A proline in a surface loop marks this site on the ADP-ribose glycohydrolase OARD1, with acidic side chains and several strands nearby. The binder is a nanobody, numbered sequentially along its chain. Every structure and outcome here is computed, and no binding has been measured.

Target: MAGSPNEDSEGSRITYVKGDLFACPQTDSLVHCISEDCRMGAGIAVLFKKKFGGVQELLNQQKKSGEVAVLKRDGRYIYYLITKKRASHKPTYENLRKSLEAMKSHCLKNGVTDLSMPRIGCGLDRLQWENVSAIIEEVFEATDIRITVYTL

Starting nanobody: QVQLQESGGGLVQPGGSLRLSCAASGDDISDIRMGWYRQAPGHQRELVAVKRSGRTASYTESVKGRFTISRDNARKMVYLQMNSLKPEDTAVYYCNAVSRRYRGYYLPAKEYWGQGTQVTVSS

Predicted structure:
Amino acid sequence: MAGSPNEDSEGSRITYVKGDLFACPQTDSLVHCISEDCRMGAGIAVLFKKKFGGVQELLNQQKKSGEVAVLKRDGRYIYYLITKKRASHKPTYENLRKSLEAMKSHCLKNGVTDLSMPRIGCGLDRLQWENVSAIIEEVFEATDIRITVYTL
Amino acid sequence: QVQLQESGGGLVQPGGSLRLSCAASGDDISDIRMGWYRQAPGHQRELVAVKRSGRTASYTESVKGRFTISRDNARKMVYLQMNSLKPEDTAVYYCNAVSRRYRGYYLPAKEYWGQGTQVTVSS
């Protein structure tokens, strides 16, 4: 096994952590994907709904696929990437990219420097993580935003 | 381990300035994310500014252009220069530190908070 490549990136750098996403620093902003109807009835979305509430607040934002809905909670943001119209639909990489761009813009305007997320789009949504992670790297490459991906 | 102690709060008139200080003790803060947060009574805590060593500082929109976060790693100090203060800046201000390289490992992250210092901006 080669020594650790401790390369400091000039842009976004994804770090992987085995563990509970919700044990991340309480000052990290959080990210996951949902549908326009804000149903949050399956997968990790159920936990976000239980922990942060705010379903009506999200619905009132009237975000469409390719956009991001946001809750502000105790000095951080909870980002809800809107990647599909209905909970039963499948997202596209194009809508995921658009949602990530919208999130990046919000982060830069609001001083967010750290994002913690699951492997977004990959469980029930069946996107491939290698493609999703490549999009994330591309979208955030010119930023100093640190991204941590939590896996079990 | 890092312990944080804020100082420099007080009463100031609108348009005035204050400089908050955060003294860190314990481990070196050069690899630690430092930040300032604030909380007014009855409100949720709010991000003010964040600074990682060697990186550009980040600010919440409402303080951009008025507040400046800076660090002196040699003296283990973090500062918040607050100019053009407004009544809505009234809050307890907290220093925050997050380390992601505890004991040579990248995780788990460790969080540290100060006890807070009161800033009151009143006409």

The starting design is the current lead until a trial improves on it. All mutations are in the binder.

How does R33L affect recognition of the target? Predicted recognition suffers badly. In CDR1, R33 hydrogen-bonds to target T27 and forms salt bridges with target D28 and D114. Leucine can do neither, which probably explains why the variant has no reliable placement.

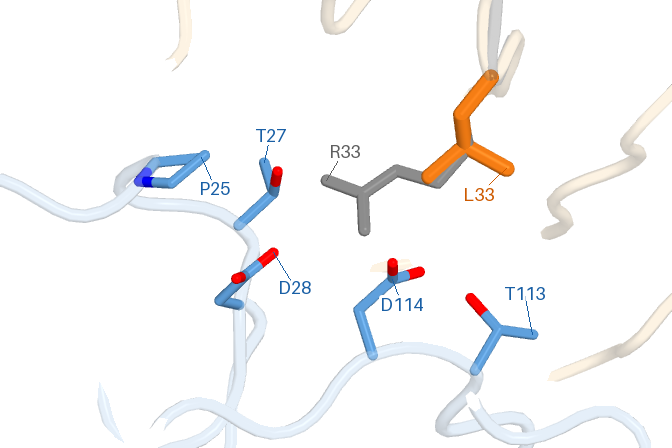
R33L near target T27, D28 and D114, with the old side chain gray, the new one orange and target residues blue. In every panel, a dashed line is a polar contact in that particular model; the text follows the consensus of the predictions, so the two can differ.

Does V50A+A109G make the association less stable? Yes, much less stable in the prediction, with no dependable binding arrangement. V50 in CDR2 rests against target T113, and A109 in CDR3 against target P25. Both mutations remove nonpolar surface, and either could be responsible.

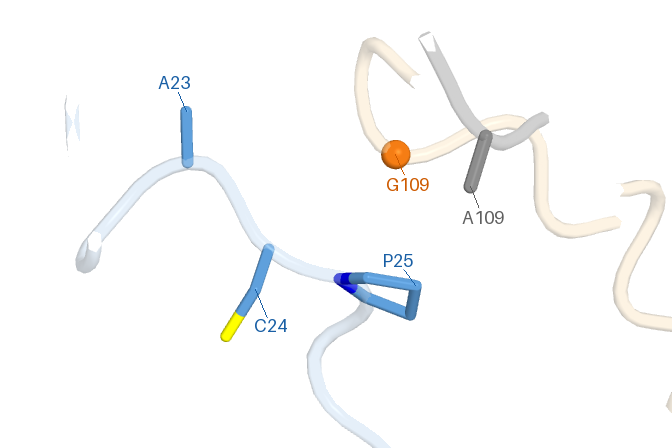
A109G near target A23, C24 and P25.

Is V98L an upgrade? Yes, a predicted upgrade, and it becomes the current lead. This CDR3 residue touches target P25 before and after, and the longer leucine may fit the proline ring better here. Binder E61 gains contact with target K109, although binder R33 loses its salt bridge to target D28.

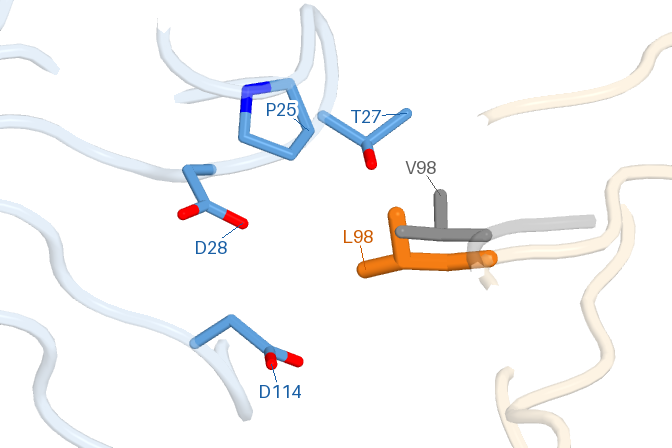
V98L near target P25 and T27.

What does R100D+E111Y do to recognition? It is predicted to suffer greatly, and the binder's position becomes uncertain. In CDR3, R100 pairs with target D28 and D114, while E111 hydrogen-bonds to the target's Q26–T27 loop. Aspartate would face like charges and tyrosine may crowd the loop, but their effects cannot be separated.

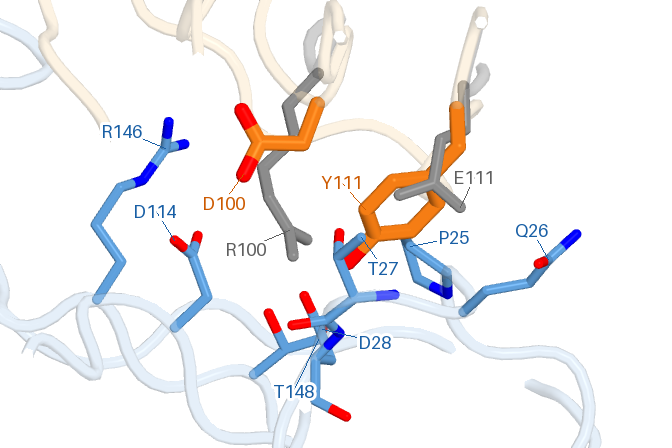
R100D+E111Y near target Q26, T27, D28 and D114.

Does Y59F+L98A weaken the association? Yes, the model suggests severe weakening and cannot settle on a placement. Y59 in CDR2 bonds to target G111 through its backbone, which phenylalanine retains. Shrinking binder L98 beside target P25 is the more obvious suspect, though the lost hydroxyl could also matter.

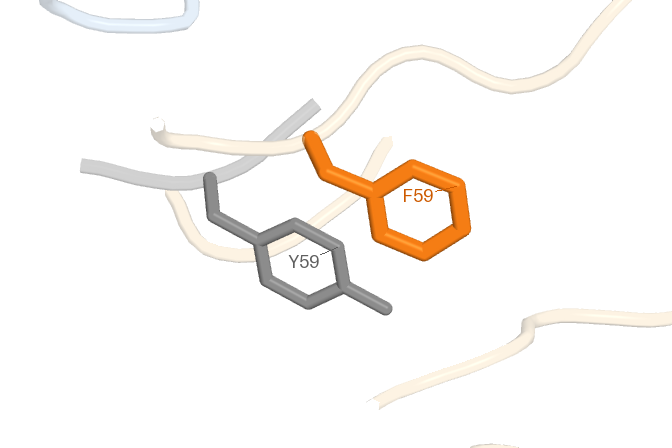
Y59F, with no target residue close enough to be drawn.

Is N96R an upgrade? No, a large predicted downgrade. N96, at the base of CDR3, only grazes target T27, yet the variant has no trustworthy docking position. A long, charged arginine may not fit there.

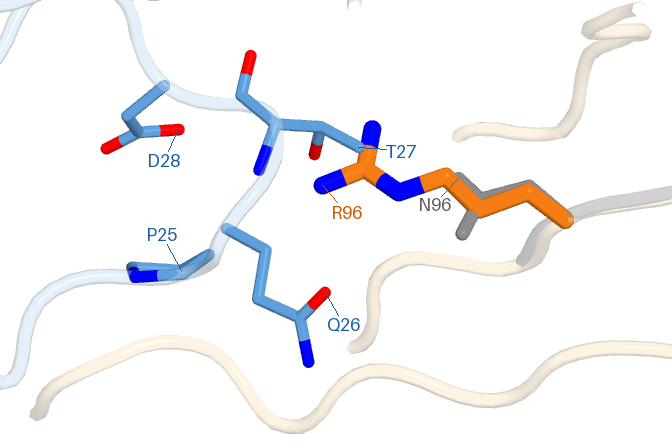
N96R near target P25, Q26, T27 and D28.

How does recognition respond to R52K+N96F? It falls sharply in the prediction, leaving the complex poorly defined. R52 in CDR2 hydrogen-bonds to the backbone of target D144 and lies against target R146. Lysine keeps the charge but lacks arginine's flat, multi-donor tip. Phenylalanine also adds bulk near target T27, so the cause remains open.

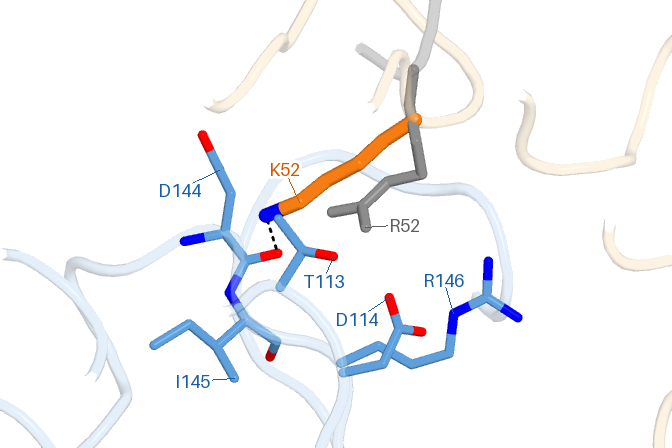
R52K near target D114, D144 and R146.

Does G104F+Y105F make the association less stable? Yes, predicted stability drops steeply, with no convincing arrangement. In CDR3, G104 has no lasting target contact and Y105 only brushes target K18. These contacts explain little, though replacing glycine may restrict the loop's shape.

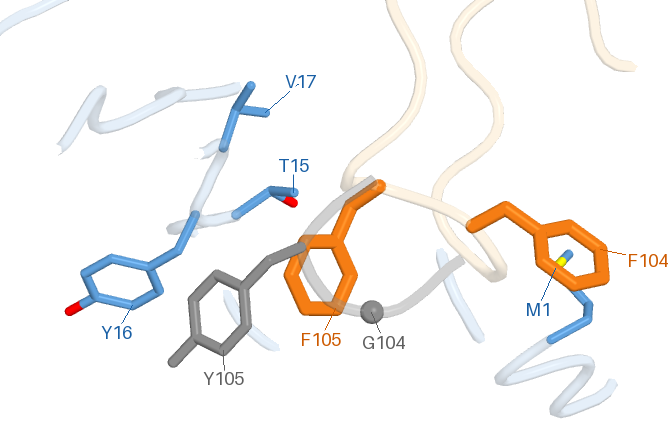
G104F+Y105F near target T15, Y16 and V17.

Is R52Q+L107T an upgrade? No, a major predicted downgrade, without a credible docking position. Glutamine shortens the side chain that reaches the backbone of target D144. Threonine trims the nonpolar surface that CDR3's L107 sets against target V17. Either loss could matter.

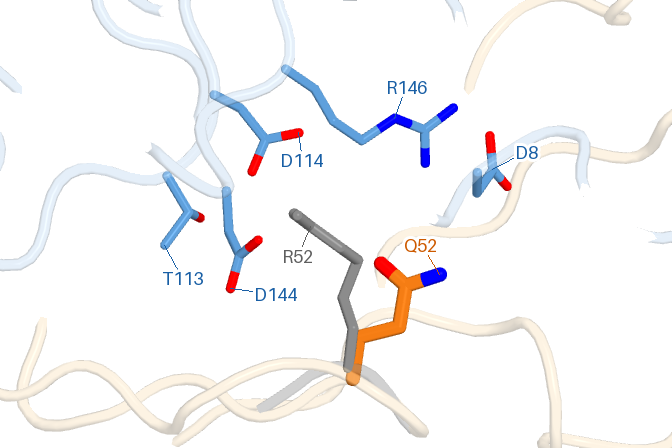
R52Q near target D114, D144 and R146.

What is the effect of R33D+Y102F on recognition? Predicted recognition is far poorer, and the binder's placement is unreliable. Y102 in CDR3 touches target T15, and phenylalanine keeps its ring. Binder R33 pairs with target D114, so charge reversal is the likelier cause, consistent with R33L.

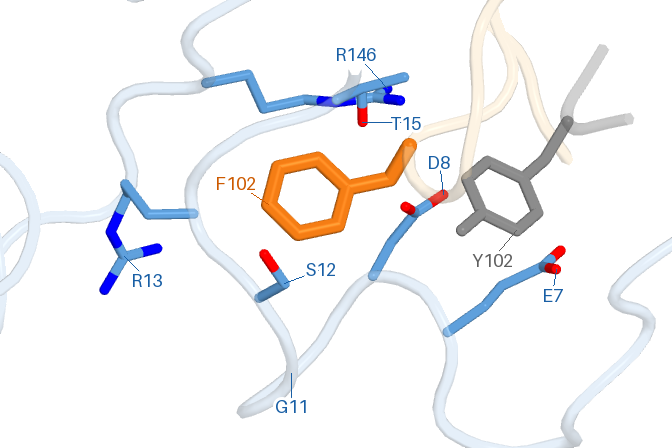
Y102F near target E7, R13 and T15.

Does T56K+P108D destabilize the association? No, it is predicted to become more stable, and both mutations join the current lead. CDR2 position 56 still only skims target D144, and CDR3 position 108 still has no steady contact. Elsewhere, binder E61 and Y105 gain backbone hydrogen bonds to target K109 and K18, respectively, and binder Y102 reaches target V17. The benefit may be indirect, perhaps through a shift in CDR3, and neither mutation can be credited alone.

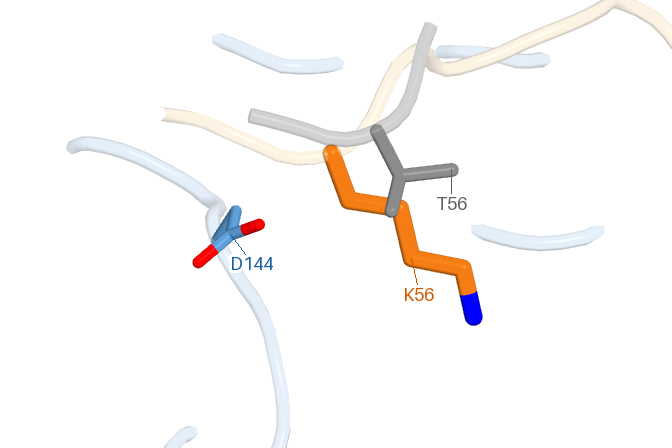
T56K near target D144.

Is L98V+Y105N an upgrade? Yes, the prediction improves, and this becomes the current lead. The restored valine touches target T27 as well as P25, and binder A109 regains contact with that proline. N105 keeps both the backbone bond and the contact with target K18, so an aromatic ring seems unnecessary there. Since leucine helped earlier, either the preference at 98 depends on context or Y105N supplies the gain.

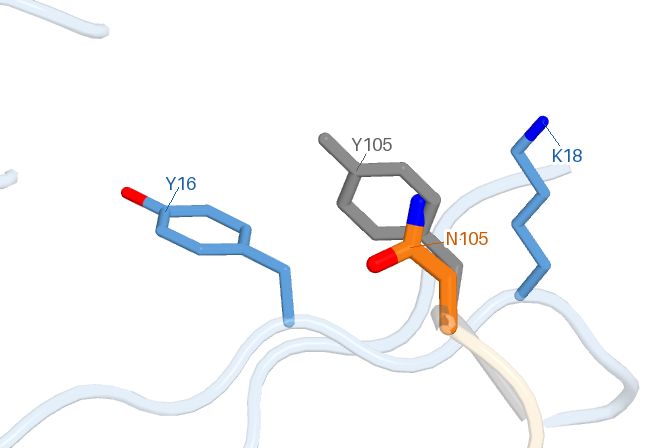
Y105N near target Y16 and K18.

How does I32F+R100Y affect recognition? Predicted recognition suffers. CDR1 position 32 has no steady target contact in either form. Binder Y100 still touches target P25 and R146, but offers only hydrogen bonds to target D28 and D114. Losing arginine's salt bridges is the likely cost.

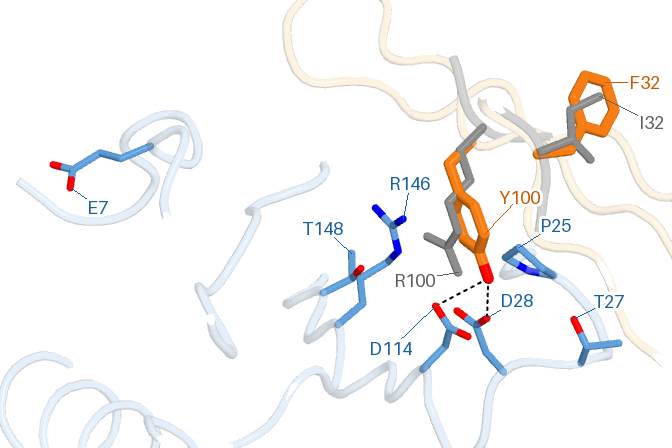
I32F+R100Y near target P25, D28, D114 and R146.

Does R55M+R100N make the association less stable? Yes, far less stable in the model. In CDR2, methionine touches target D144 but cannot keep R55's salt bridge. The short binder N100 loses both acidic partners and hardly reaches target P25. Binder R52 picks up a salt bridge to target D114, evidently without making up the loss.

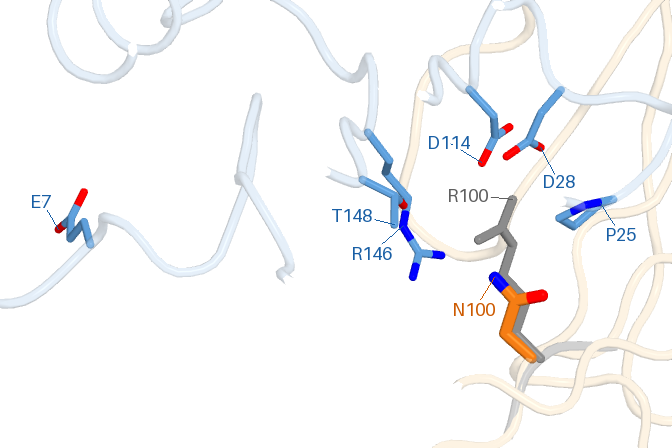
R100N near target P25, D28 and D114.

Is R100Y alone an upgrade? No, a large predicted downgrade. Tyrosine keeps contact with target P25 and R146, but a hydrogen bond to target D28 replaces the salt bridges to D28 and D114. Positive charge appears to matter here. The milder loss alongside I32F may reflect the bond to D114 kept in that variant, though how F32 would help is unclear.

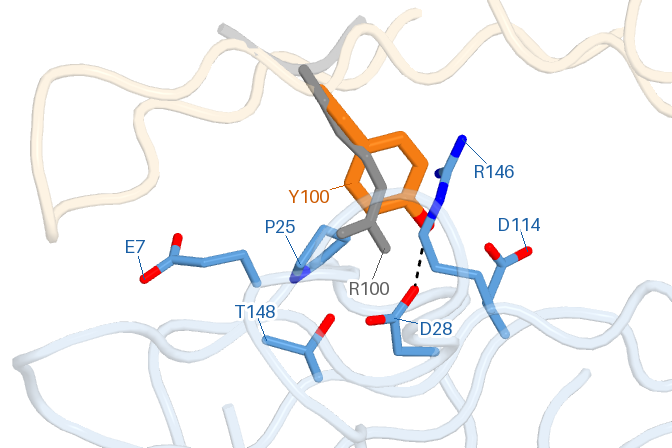
R100Y near target P25, D28, D114 and R146.

What happens to recognition with R55G+R100Y? It is predicted to suffer greatly. Glycine gives up the salt bridge to target D144, while tyrosine touches target P25 and hydrogen-bonds to D28. Binder R52 again pairs with target D114, but R100Y alone already causes a large loss.

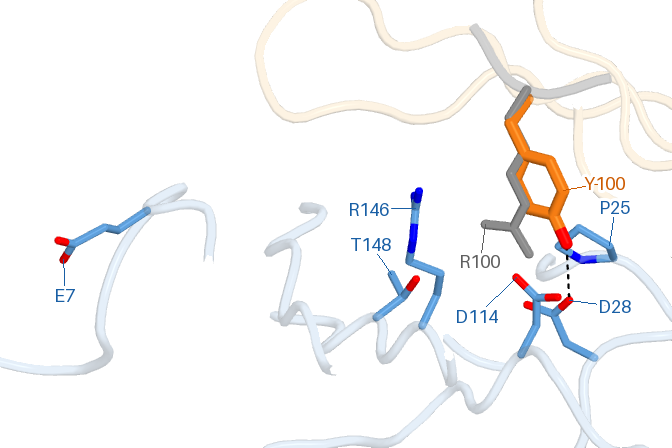
R100Y near target P25, D28 and D114.

Does R103Y make the association less stable? No, predicted stability is about the same, and the current lead stays. R103 in CDR3 has no steady contact, whereas tyrosine touches target A2 and G3 and hydrogen-bonds to the G3 backbone. This end of the target is probably flexible, so contacts there may add little.

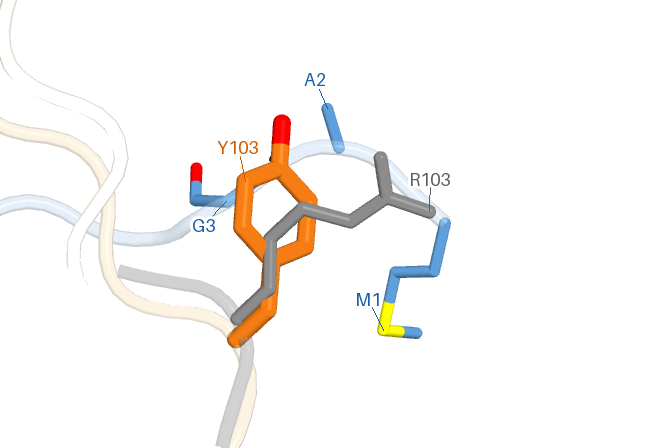
R103Y near target M1, A2 and G3.

Is R55G alone an upgrade? No, a predicted downgrade. Glycine scarcely reaches target D144, and the salt bridge disappears. New bonds from binder R33 to target T27, and from binder R52 to target T113 and D114, apparently do not compensate.

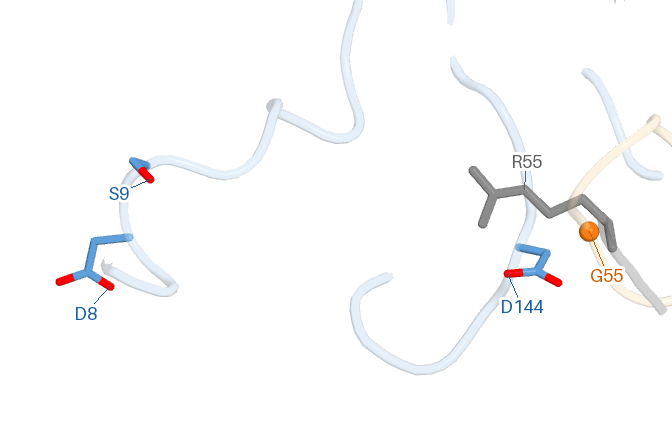
R55G near target D8, S9 and D144.

The best design overall carries T56K+Y105N+P108D, with position 98 back to valine. It is predicted to bind far better than the start, and its modelled interface is confident.

Best design: QVQLQESGGGLVQPGGSLRLSCAASGDDISDIRMGWYRQAPGHQRELVAVKRSGRKASYTESVKGRFTISRDNARKMVYLQMNSLKPEDTAVYYCNAVSRRYRGNYLDAKEYWGQGTQVTVSS

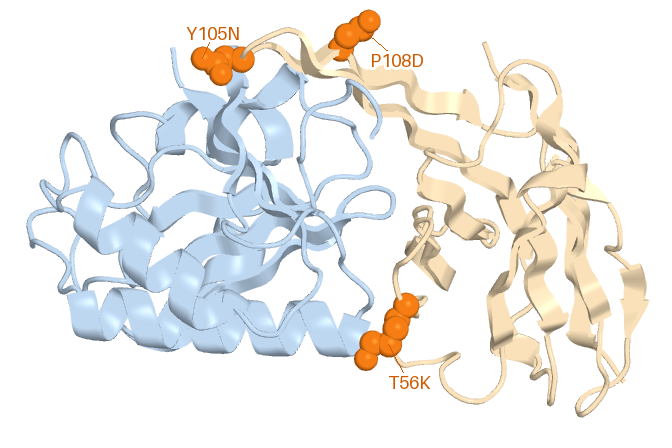
The whole final complex, with the target pale blue, the binder pale orange and side chains that differ from the start as orange spheres.

The predictions favor positive side chains facing this target's aspartates: binder R33 at D114, R100 at D28 and D114, and R55 at D144. Single mutations support all three, with the larger losses at 33 and 100. Binder R52, which bonds to the backbone of target D144, also looks worth keeping, though it is only tested in pairs.

Around target P25 and T27, the models favor nonpolar contact from valine or leucine at binder 98, supported by A109, Y37 and W113, while binder E111 bonds to the backbone of target Q26. Binder Y102 and L107 cover target V17, and binder 105 and 61 make backbone bonds to target K18 and K109.

The predictions argue against removing or reversing the charges that face the aspartates, adding bulk at binder 96, or trimming the nonpolar contacts, although that last warning rests on paired mutations. Extra contacts with the target's N-terminus bring no clear predicted gain.